Target, cytochrome c from Pseudomonadota: MRIEALRLSLGLCALVLGACSASSADDTIAAAPAKRVLETPELMVHVVEPAARGFWRGYSEVLDENGWRDISPSSEADWKRVEDGAATLMVGGHLLLQPEYAREPVADWNRLTQQFLDLATEGKAQAENQSKDAMLVIGEQLDETCDSCHAQFAPHVN
Starting binder: MEIIIGPELKVKTPEEGVKVAKLILKILPDPKSEKFQDAYNRLKKGAGYNLRFKYIYEALVKLLQ

This is the structural model for those sequences.
Amino acid sequence: MRIEALRLSLGLCALVLGACSASSADDTIAAAPAKRVLETPELMVHVVEPAARGFWRGYSEVLDENGWRDISPSSEADWKRVEDGAATLMVGGHLLLQPEYAREPVADWNRLTQQFLDLATEGKAQAENQSKDAMLVIGEQLDETCDSCHAQFAPHVN
Amino acid sequence: MEIIIGPELKVKTPEEGVKVAKLILKILPDPKSEKFQDAYNRLKKGAGYNLRFKYIYEALVKLLQ
């Protein structure tokens, strides 16, 4: 009983050592340059813009003859759409932070993209809490961050 | 007539701010009204951190002089 348990333990160690050899095969493959899953204009049009509209359309304001009115989300489903928009913006921000998306000056690109990601992250948290006043402030700051990034890196964007 | 306060509202120059400020005065023509004063105060507060609101607010200040 004890002698067979000792041999089984030795066999397990050999199997573990055999598994370590699999990781050295990766050293022989030259890494391809990272590829953008979508080019930046398509990432903006198909992912970032629809997510931003979801984030903002569930939390919009209007000025008319009745004054400045807040058309805030009023249901769990409305708040869920806002939260989903914020989560999707976070995914877009993480992609834009990847080295293959960065544009010169990289320090400015990373700073503005990190600001965007931080605001989307806070927006998601405040949507989870259904915090109307916080959403307005975050949404306006997010829009300003979008405009700043576009002014520097995409001045022709409407 | 209405103005949607959201990402679609583009005000990137003082001249665009004037256009929106004139539209606000068309919608709310009495600057002493509570509704106008509320909108004015919201734009004034937002001018500290939002360039769109800054341009619209500054245009309103000039138009009301």
């Amino acid at each position: 009983m004890r002698i067979e348990a000792l041999r089984l333990s030795l066999g397990l160690c050999a199997l573990v050592l055999g598994a370590c050899s699999a990781s050295s095969a990766d050293d022989t493959i030259a890494a391809a340059p990272a590829k953008r899953v979508l080019e930046t204009p398509e990432l903006m049009v198909h992912v970032v813009e629809p997510a931003a509209r979801g984030f903002w359309r569930g939390y919009s304001e209007v000025l008319d003859e009745n004054g400045w009115r807040d058309i805030s989300p009023s249901s769990e489903a409305d708040w869920k759409r806002v939260e989903d928009g914020a989560a999707t913006l976070m995914v877009g921000g993480h992609l834009l932070l990847q080295p293959e998306y960065a544009r010169e000056p990289v320090a400015d690109w990373n700073r503005l993209t990190q600001q965007f990601l931080d605001l989307a992250t806070e927006g998601k948290a405040q949507a989870e809490n259904q915090s109307k006043d916080a959403m307005l402030v975050i949404g306006e700051q997010l829009d300003e961050t979008c405009d700043s990034c576009h002014a520097q890196f995409a001045p022709h964007v409407n | 007539m209405e103005i949607i306060i959201g990402p679609e509202l583009k005000v990137k120059t003082p001249e665009e701010g004037v256009k929106v400020a004139k539209l606000i005065l068309k919608i709310l023509p009495d600057p002493k009204s509570e509704k106008f004063q509320d909108a004015y105060n919201r734009l004034k507060k937002g001018a500290g951190y939002n360039l769109r609101f800054k341009y619209i607010y500054e245009a309103l200040v000039k138009l009301l002089q």
Every structure here, and every effect on binding, is computed by a prediction model; none is measured in a laboratory.

Q: The first design makes the double replacement L28Y/K35I in the binder, one in a loop and one in helix 2. Does it rank above the starting binder?

A: It ranks about level, so the starting binder remains the running best. Leu28 rests against target Glu65; Tyr28 instead touches Leu63 and Asp64, and its side chain hydrogen-bonds to the backbone of Asp64. Lys35 loses its side-chain hydrogen bond to the backbone of Glu65, while Ile35 still covers Asn66 and Gly67. One polar contact appears as another goes, which may be why the two roughly cancel.

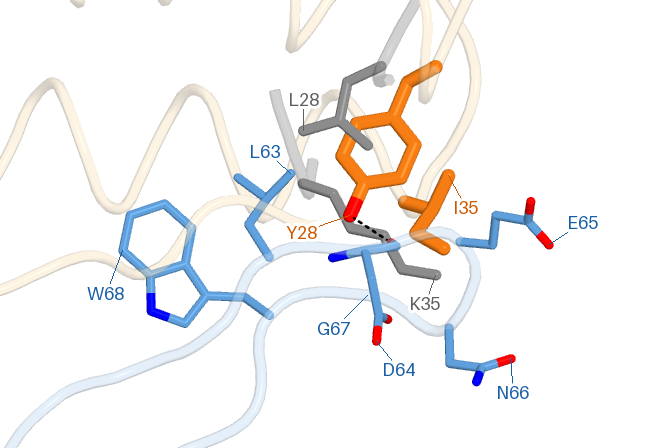
Close-up of L28Y/K35I, with the old side chains gray, the new ones orange and target residues Leu63, Asp64, Glu65, Asn66, Gly67 and Trp68 blue. Here and below, any dashes link polar atoms that lie close in one sampled model; the text follows the consensus of the predictions, so the two can differ.

Q: Now the binder takes I3T in strand 1 and R52K in helix 3. What happens to predicted binding?

A: The design is predicted to improve binding by a large margin, and both replacements carry forward in the new running best. Thr3 keeps the backbone hydrogen bond and the side-chain contact with target Leu63. Arg52 pairs with target Asp143, whereas Lys52 pairs with Glu140 and lies against it. Binder Pro7 also gains target Tyr59. Both residues at 52 are positive, so charge alone does not explain so large a gain, and the pair leaves the credit unassigned.

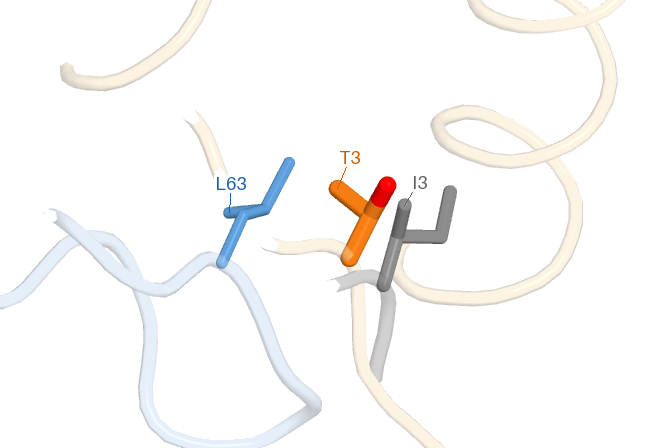
Close-up of I3T, with target Leu63.

Q: The next design combines I5V in strand 1, G6Q in the loop after it and I27E in helix 1. Is it superior or inferior by the score?

A: It is inferior by the score, and the running best stands. Val5 keeps the backbone hydrogen bond to target Glu61 and still meets Trp68, adding Tyr59. Gln6 gains a hydrogen bond to target Ser60, where Gly6 makes only slight contact. Glu27 touches Leu63 and Asp64 but brings a negative charge close to target Glu65; that repulsion is a plausible cost, though the three changes are not separated.

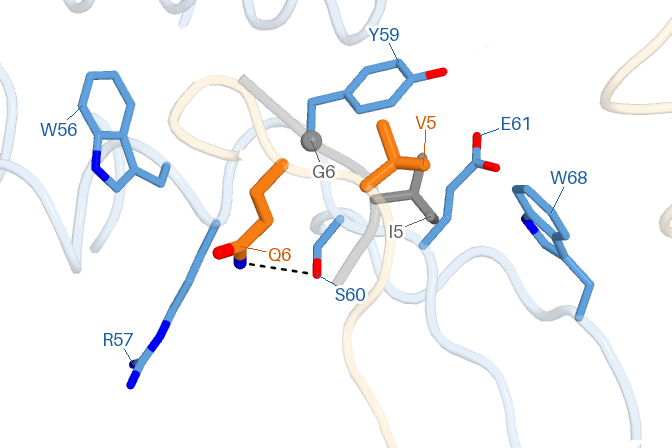
Close-up of I5V/G6Q, with target residues Trp56, Arg57, Tyr59, Ser60, Glu61 and Trp68.

Q: Suppose T3I and K52R restore the starting residues at those two positions, and L23I is added in helix 1. How does this design rank?

A: It ranks far lower than the running best, which is kept. Ile3 retains the backbone hydrogen bond to target Leu63 but loses the side-chain contact. Arg52 gives up the salt bridge with Glu140 and only grazes Asp143. Nearby, Pro7 loses Leu136 and Glu140, and Asn50 loses its hydrogen bond to Glu140. Residue 23 has no lasting target contact either way. The weakened grip on Glu140 is a likely contributor.

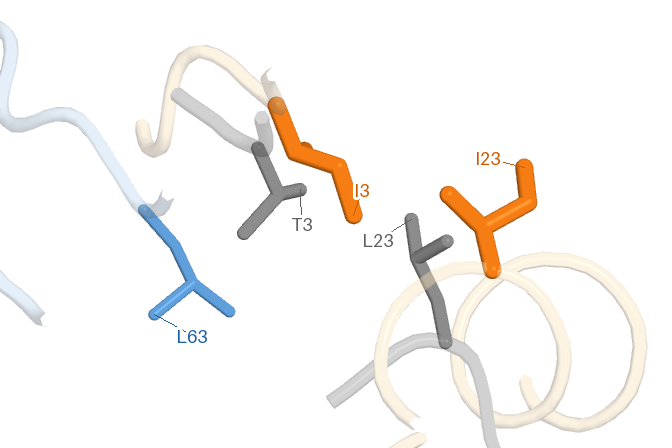
Close-up of T3I/L23I, with target Leu63.

Q: What does I5L/E8S/L43F do, changing strand 1, the following loop and helix 2 together?

A: It is predicted to impair binding severely, and the running best is unchanged. There, Ile5 holds target Glu61 through a backbone hydrogen bond and covers Trp68, Glu8 lies on Trp56, and Leu43 also meets Trp68. The model finds no dependable placement for the variant, so its new contacts cannot be read. Leu5 and Phe43 are still greasy, and the old contacts do not show which change does the damage.

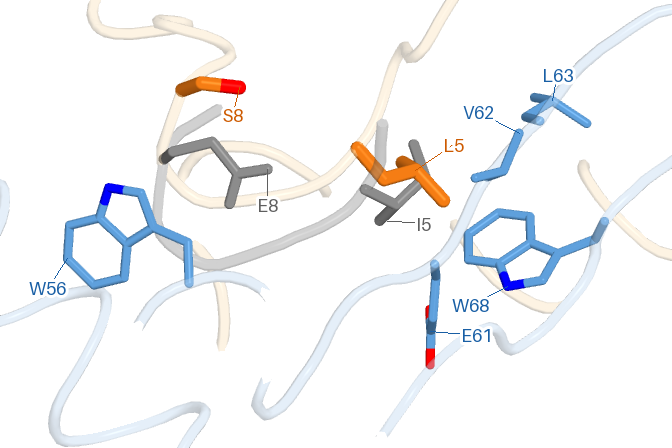
Close-up of I5L/E8S, with target residues Trp56, Glu61, Val62, Leu63 and Trp68.

Q: Two positively charged binder residues are replaced in K10F/R42L, the first in a loop and the second in helix 2. Does the design move up or down?

A: Down, and by a wide margin; the running best holds its place. Lys10 forms salt bridges with target Asp143 and Asp147, while Arg42 lies across Trp68. With both replaced, the model no longer places the binder with confidence. Phenylalanine cannot answer those two acidic residues, which probably matters, although R42L is never tested apart from it.

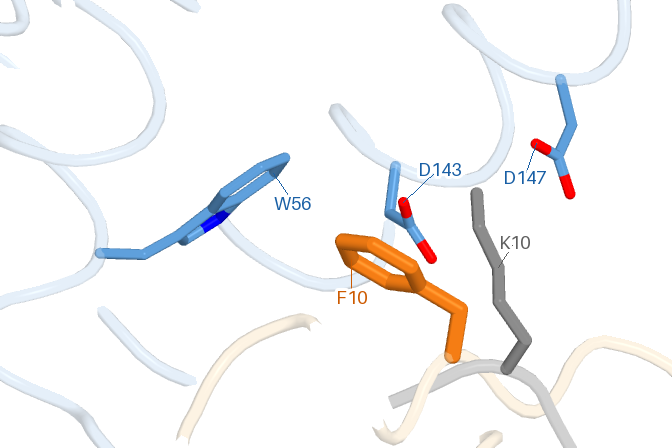
Close-up of K10F, with target residues Trp56, Asp143 and Asp147.

Q: M1K changes the first binder residue, and I5N falls in strand 1. How does the pair fare?

A: It ranks far below the running best, which is retained. Met1 only brushes target Leu63, Asp64 and Glu65, but Ile5 sits on Trp68 and joins Glu61 by a backbone hydrogen bond. The binder's predicted position becomes unreliable. Polar asparagine is a poor substitute for a greasy side chain against Trp68, so I5N is the likelier cause, without proof.

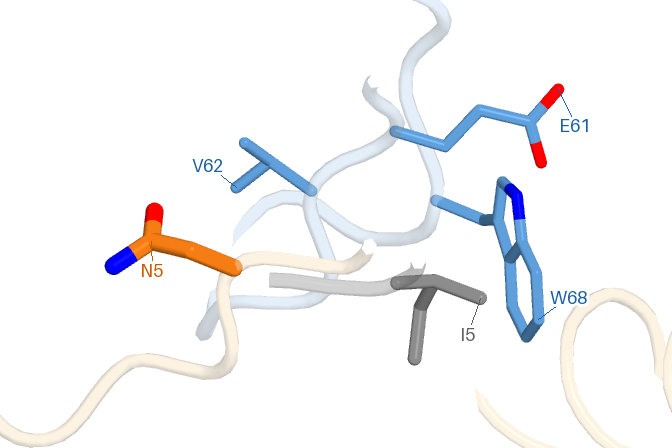
Close-up of I5N, the variant laid onto the earlier design's pose, with target residues Glu61, Val62 and Trp68.

Q: In E2Q/D38Q, two acidic binder residues, one in the first loop and one in helix 2, become neutral. What is the result?

A: The design is strongly inferior by the score, and nothing carries forward. Glu2 touches target Val62 and Asp64 despite sharing Asp64's negative charge; Gln2 makes only fleeting contact. Gln38 gains Trp68, yet the whole pose shifts. Ile4 takes over the backbone hydrogen bond to Leu63 from Thr3, and Ile5 loses its own to Glu61. Easing the like charge at Asp64 evidently does not compensate, and why the strand moves is not clear from the contacts.

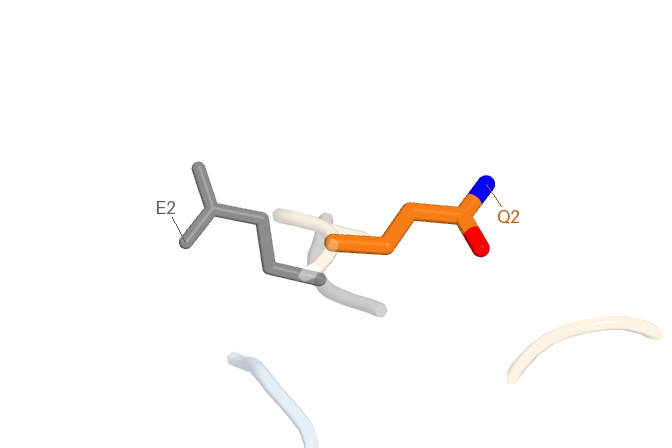
Close-up of E2Q, the old binder laid onto the new pose, with no target residue close enough to be drawn.

Q: Consider T3F in strand 1 with N50S in a loop and K52E in helix 3. Where does this design land?

A: Far beneath the running best, which stays. Thr3 contacts target Leu63, Asn50 hydrogen-bonds to Glu140, and Lys52 forms a salt bridge with that same glutamate. The variant has no trustworthy pose. K52E sets a negative charge where a positive one met Glu140, so repulsion is a reasonable suspect; T3F and N50S cannot be judged from this result.

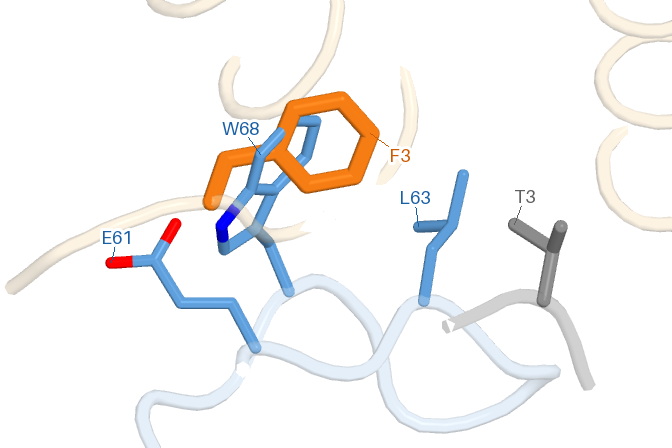
Close-up of T3F, the variant laid onto the earlier design's pose, with target residues Glu61, Leu63 and Trp68.

Q: Two loop positions change in E8L/N50K. Is predicted binding helped or harmed?

A: Harmed, and heavily, so the running best remains. Leu8 still rests on target Trp56, as Glu8 does. Lys50, however, makes no stable target contact, and Asn50's hydrogen bond to Glu140 disappears. Elsewhere Ile4 loses Val62, and Pro7 loses Trp56 and Gly139. The lost polar contact at Glu140 may contribute, though the pair is not separated.

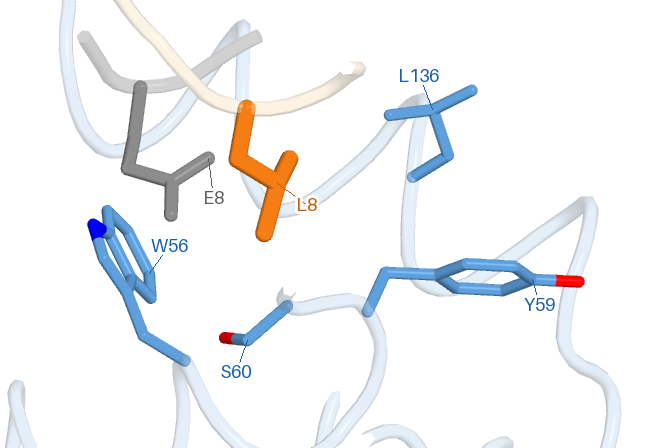
Close-up of E8L, the old binder laid onto the new pose, with target residues Trp56, Tyr59, Ser60 and Leu136.

Q: I5F alters strand 1, E16D helix 1 and K62E helix 3. What does this trio do?

A: It ranks higher, and all three replacements enter the new running best. Phe5 keeps the backbone hydrogen bond to target Glu61 and reaches Tyr59, Trp68 and Leu136. Leu28 gains Leu63, while Arg42 gains a hydrogen bond to Tyr59 and a salt bridge with Glu61. Residues 16 and 62 have no steady target contact before or after, so the broad aromatic ring at 5 is the likeliest source of the gain, though not an isolated one.

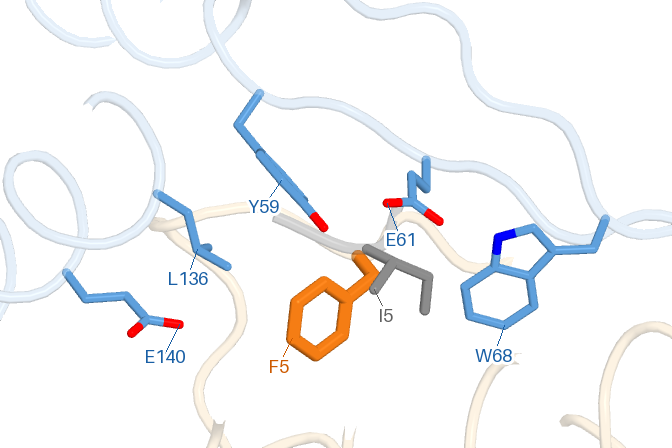
Close-up of I5F, with target residues Tyr59, Glu61, Trp68, Leu136 and Glu140.

Q: What follows from L28F in a loop, L43V in helix 2 and K52R in helix 3?

A: A steep drop in rank, leaving the running best as it is. Leu28 covers target Leu63 and Glu65, Leu43 meets Trp68, and Lys52 pairs with Glu140. The model cannot settle the new design's position. All three replacements keep the general character of the side chain, greasy or positive, so the contacts do not say which one is at fault.

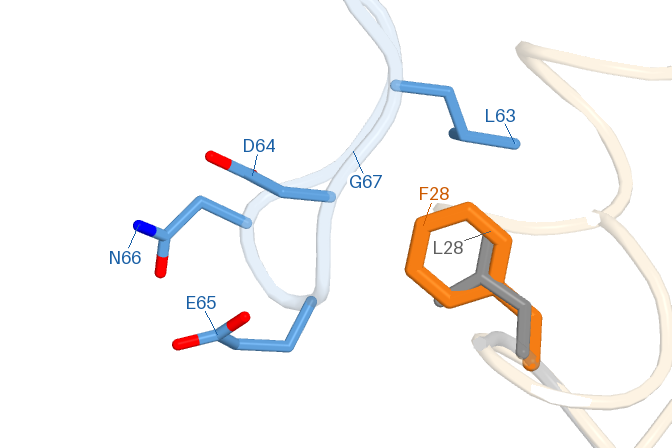
Close-up of L28F, the variant laid onto the earlier design's pose, with target residues Leu63, Asp64, Glu65, Asn66 and Gly67.

Q: Three loop residues change at once in E2F/P7F/L28R. Does the design rank higher or lower?

A: Much lower, and the running best is kept. Glu2 touches target Val62 and Asp64, Leu28 touches Leu63 and Glu65, and Pro7 is in contact with Trp56, Tyr59, Leu136, Gly139 and Glu140. No reliable pose emerges. Phenylalanine is much larger than proline and may not fit among so many neighbors, but the other two changes could matter as well.

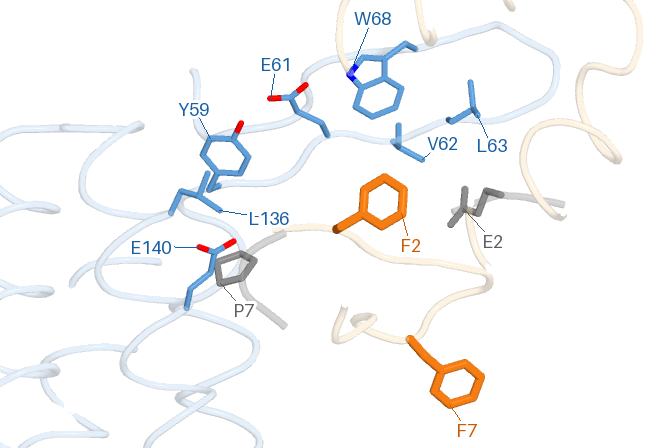
Close-up of P7F/E2F, the variant laid onto the earlier design's pose, with target residues Tyr59, Glu61, Val62, Leu63, Trp68, Leu136 and Glu140.

Q: F5I returns strand 1 to an earlier residue, while I27Y changes helix 1 and K52E helix 3. How does that score?

A: It is inferior by a wide margin, so the running best survives. Phe5 spans target Tyr59, Trp68 and Leu136, Ile27 touches Asp64, and Lys52 holds Glu140. The variant's placement is not dependable. Ile5 serves in earlier designs that are placed confidently, so the negative charge of Glu52 facing Glu140 is the stronger suspect, with I27Y unresolved.

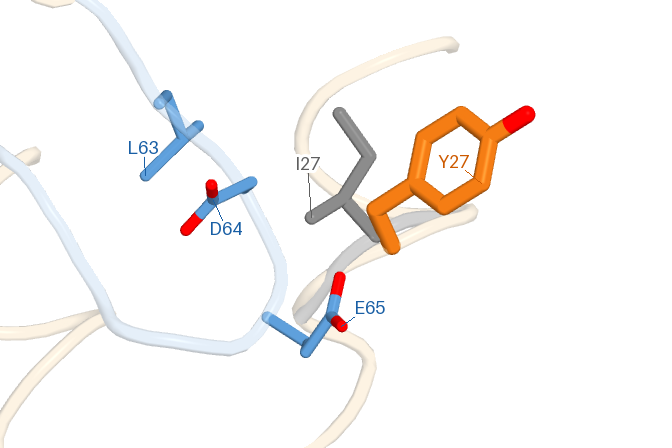
Close-up of I27Y, the variant laid onto the earlier design's pose, with target residues Leu63, Asp64 and Glu65.

Q: T3F in strand 1 now comes with E8Y in the loop beyond it. What is the outcome?

A: The design is predicted to improve binding, and both replacements join the running best. Phe3 keeps the backbone hydrogen bond and side-chain contact with target Leu63 and adds Trp68. Tyr8 stays on Trp56, as Glu8 does. Aromatic side chains suit these tryptophans, a likely reason for the gain, but the two contributions are not separated.

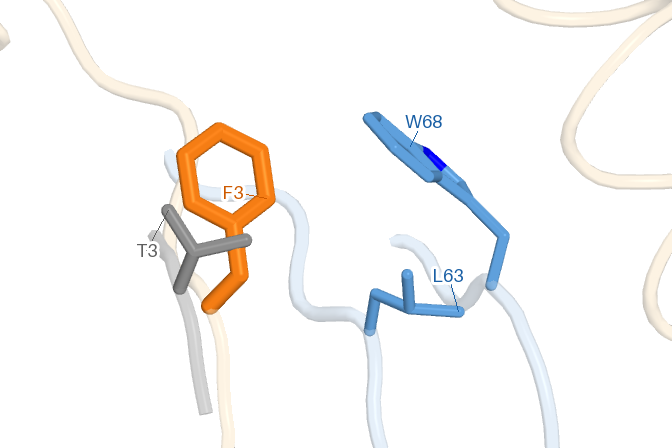
Close-up of T3F, with target residues Leu63 and Trp68.

Q: Finally, Y49W at the end of helix 2 meets N50R in the adjoining loop. Does the pair rank above the running best?

A: No, it ranks far lower. Trp49 covers target Leu136, where Tyr49 barely reaches Tyr59, and Arg50 replaces Asn50's hydrogen bond to Glu140 with a salt bridge. Yet Phe3 loses Leu63 and Trp68, and Phe5 trades Tyr59 for Leu63. The two bulkier side chains may disturb the strand, outweighing their own contacts.

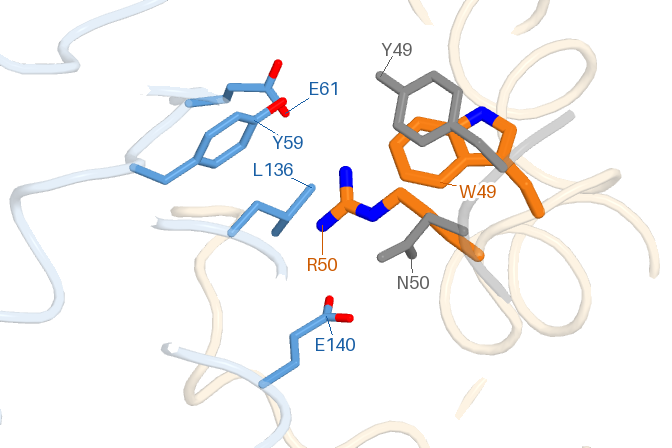
Close-up of N50R/Y49W, with target residues Tyr59, Glu61, Leu136 and Glu140.

Q: Which design is the overall best?

A: The one that introduces T3F/E8Y. Relative to the starting binder it carries I3F/I5F/E8Y/E16D/R52K/K62E, and it is predicted to bind far better.

Final binder: MEFIFGPYLKVKTPEDGVKVAKLILKILPDPKSEKFQDAYNRLKKGAGYNLKFKYIYEALVELLQ

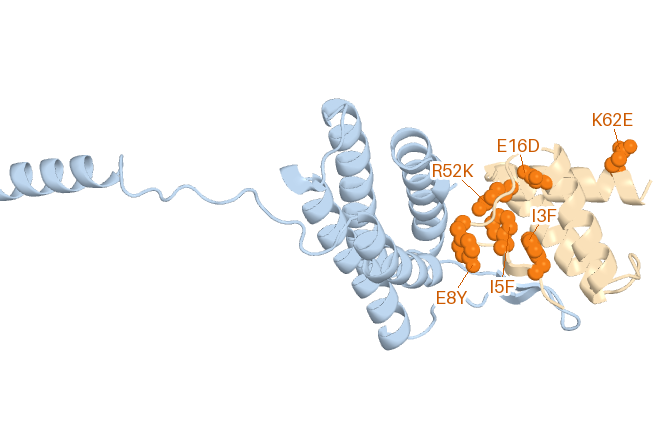
The whole final complex, target pale blue and binder pale orange, with side chains that differ from the start as orange spheres.

Q: What does this target want from a binder?

A: The predictions favor an edge strand whose backbone bonds to target Leu63 and Glu61, with aromatic side chains at binder positions 3 and 5 spreading over Leu63, Tyr59, Trp68 and Leu136. At 5, every design with valine, leucine or asparagine, or a return to isoleucine, ranks lower, always alongside other changes. Position 3 also accepts threonine, and its phenylalanine succeeds only in the right company. Tyrosine at 8 suits Trp56.

The acidic patch of Asp143, Asp147 and Glu140 favors lysine at 10 and 52. Glutamate at 52 fails twice, and arginine there also accompanies poor results, though never alone. Asparagine at 50 is best left in place: serine, lysine and arginine all appear in far weaker designs, even when arginine gains a salt bridge. Arg42, Pro7 and Leu43 also look worth keeping, on bundled evidence.

Near Asp64 and Glu65, keep greasy residues at 27 and 28 and avoid adding negative charge. Tyrosine at 28 is tolerated alongside K35I, but phenylalanine and arginine occur only in failing combinations. Glu2 is an exception to simple charge logic, since both designs that replace it fall sharply.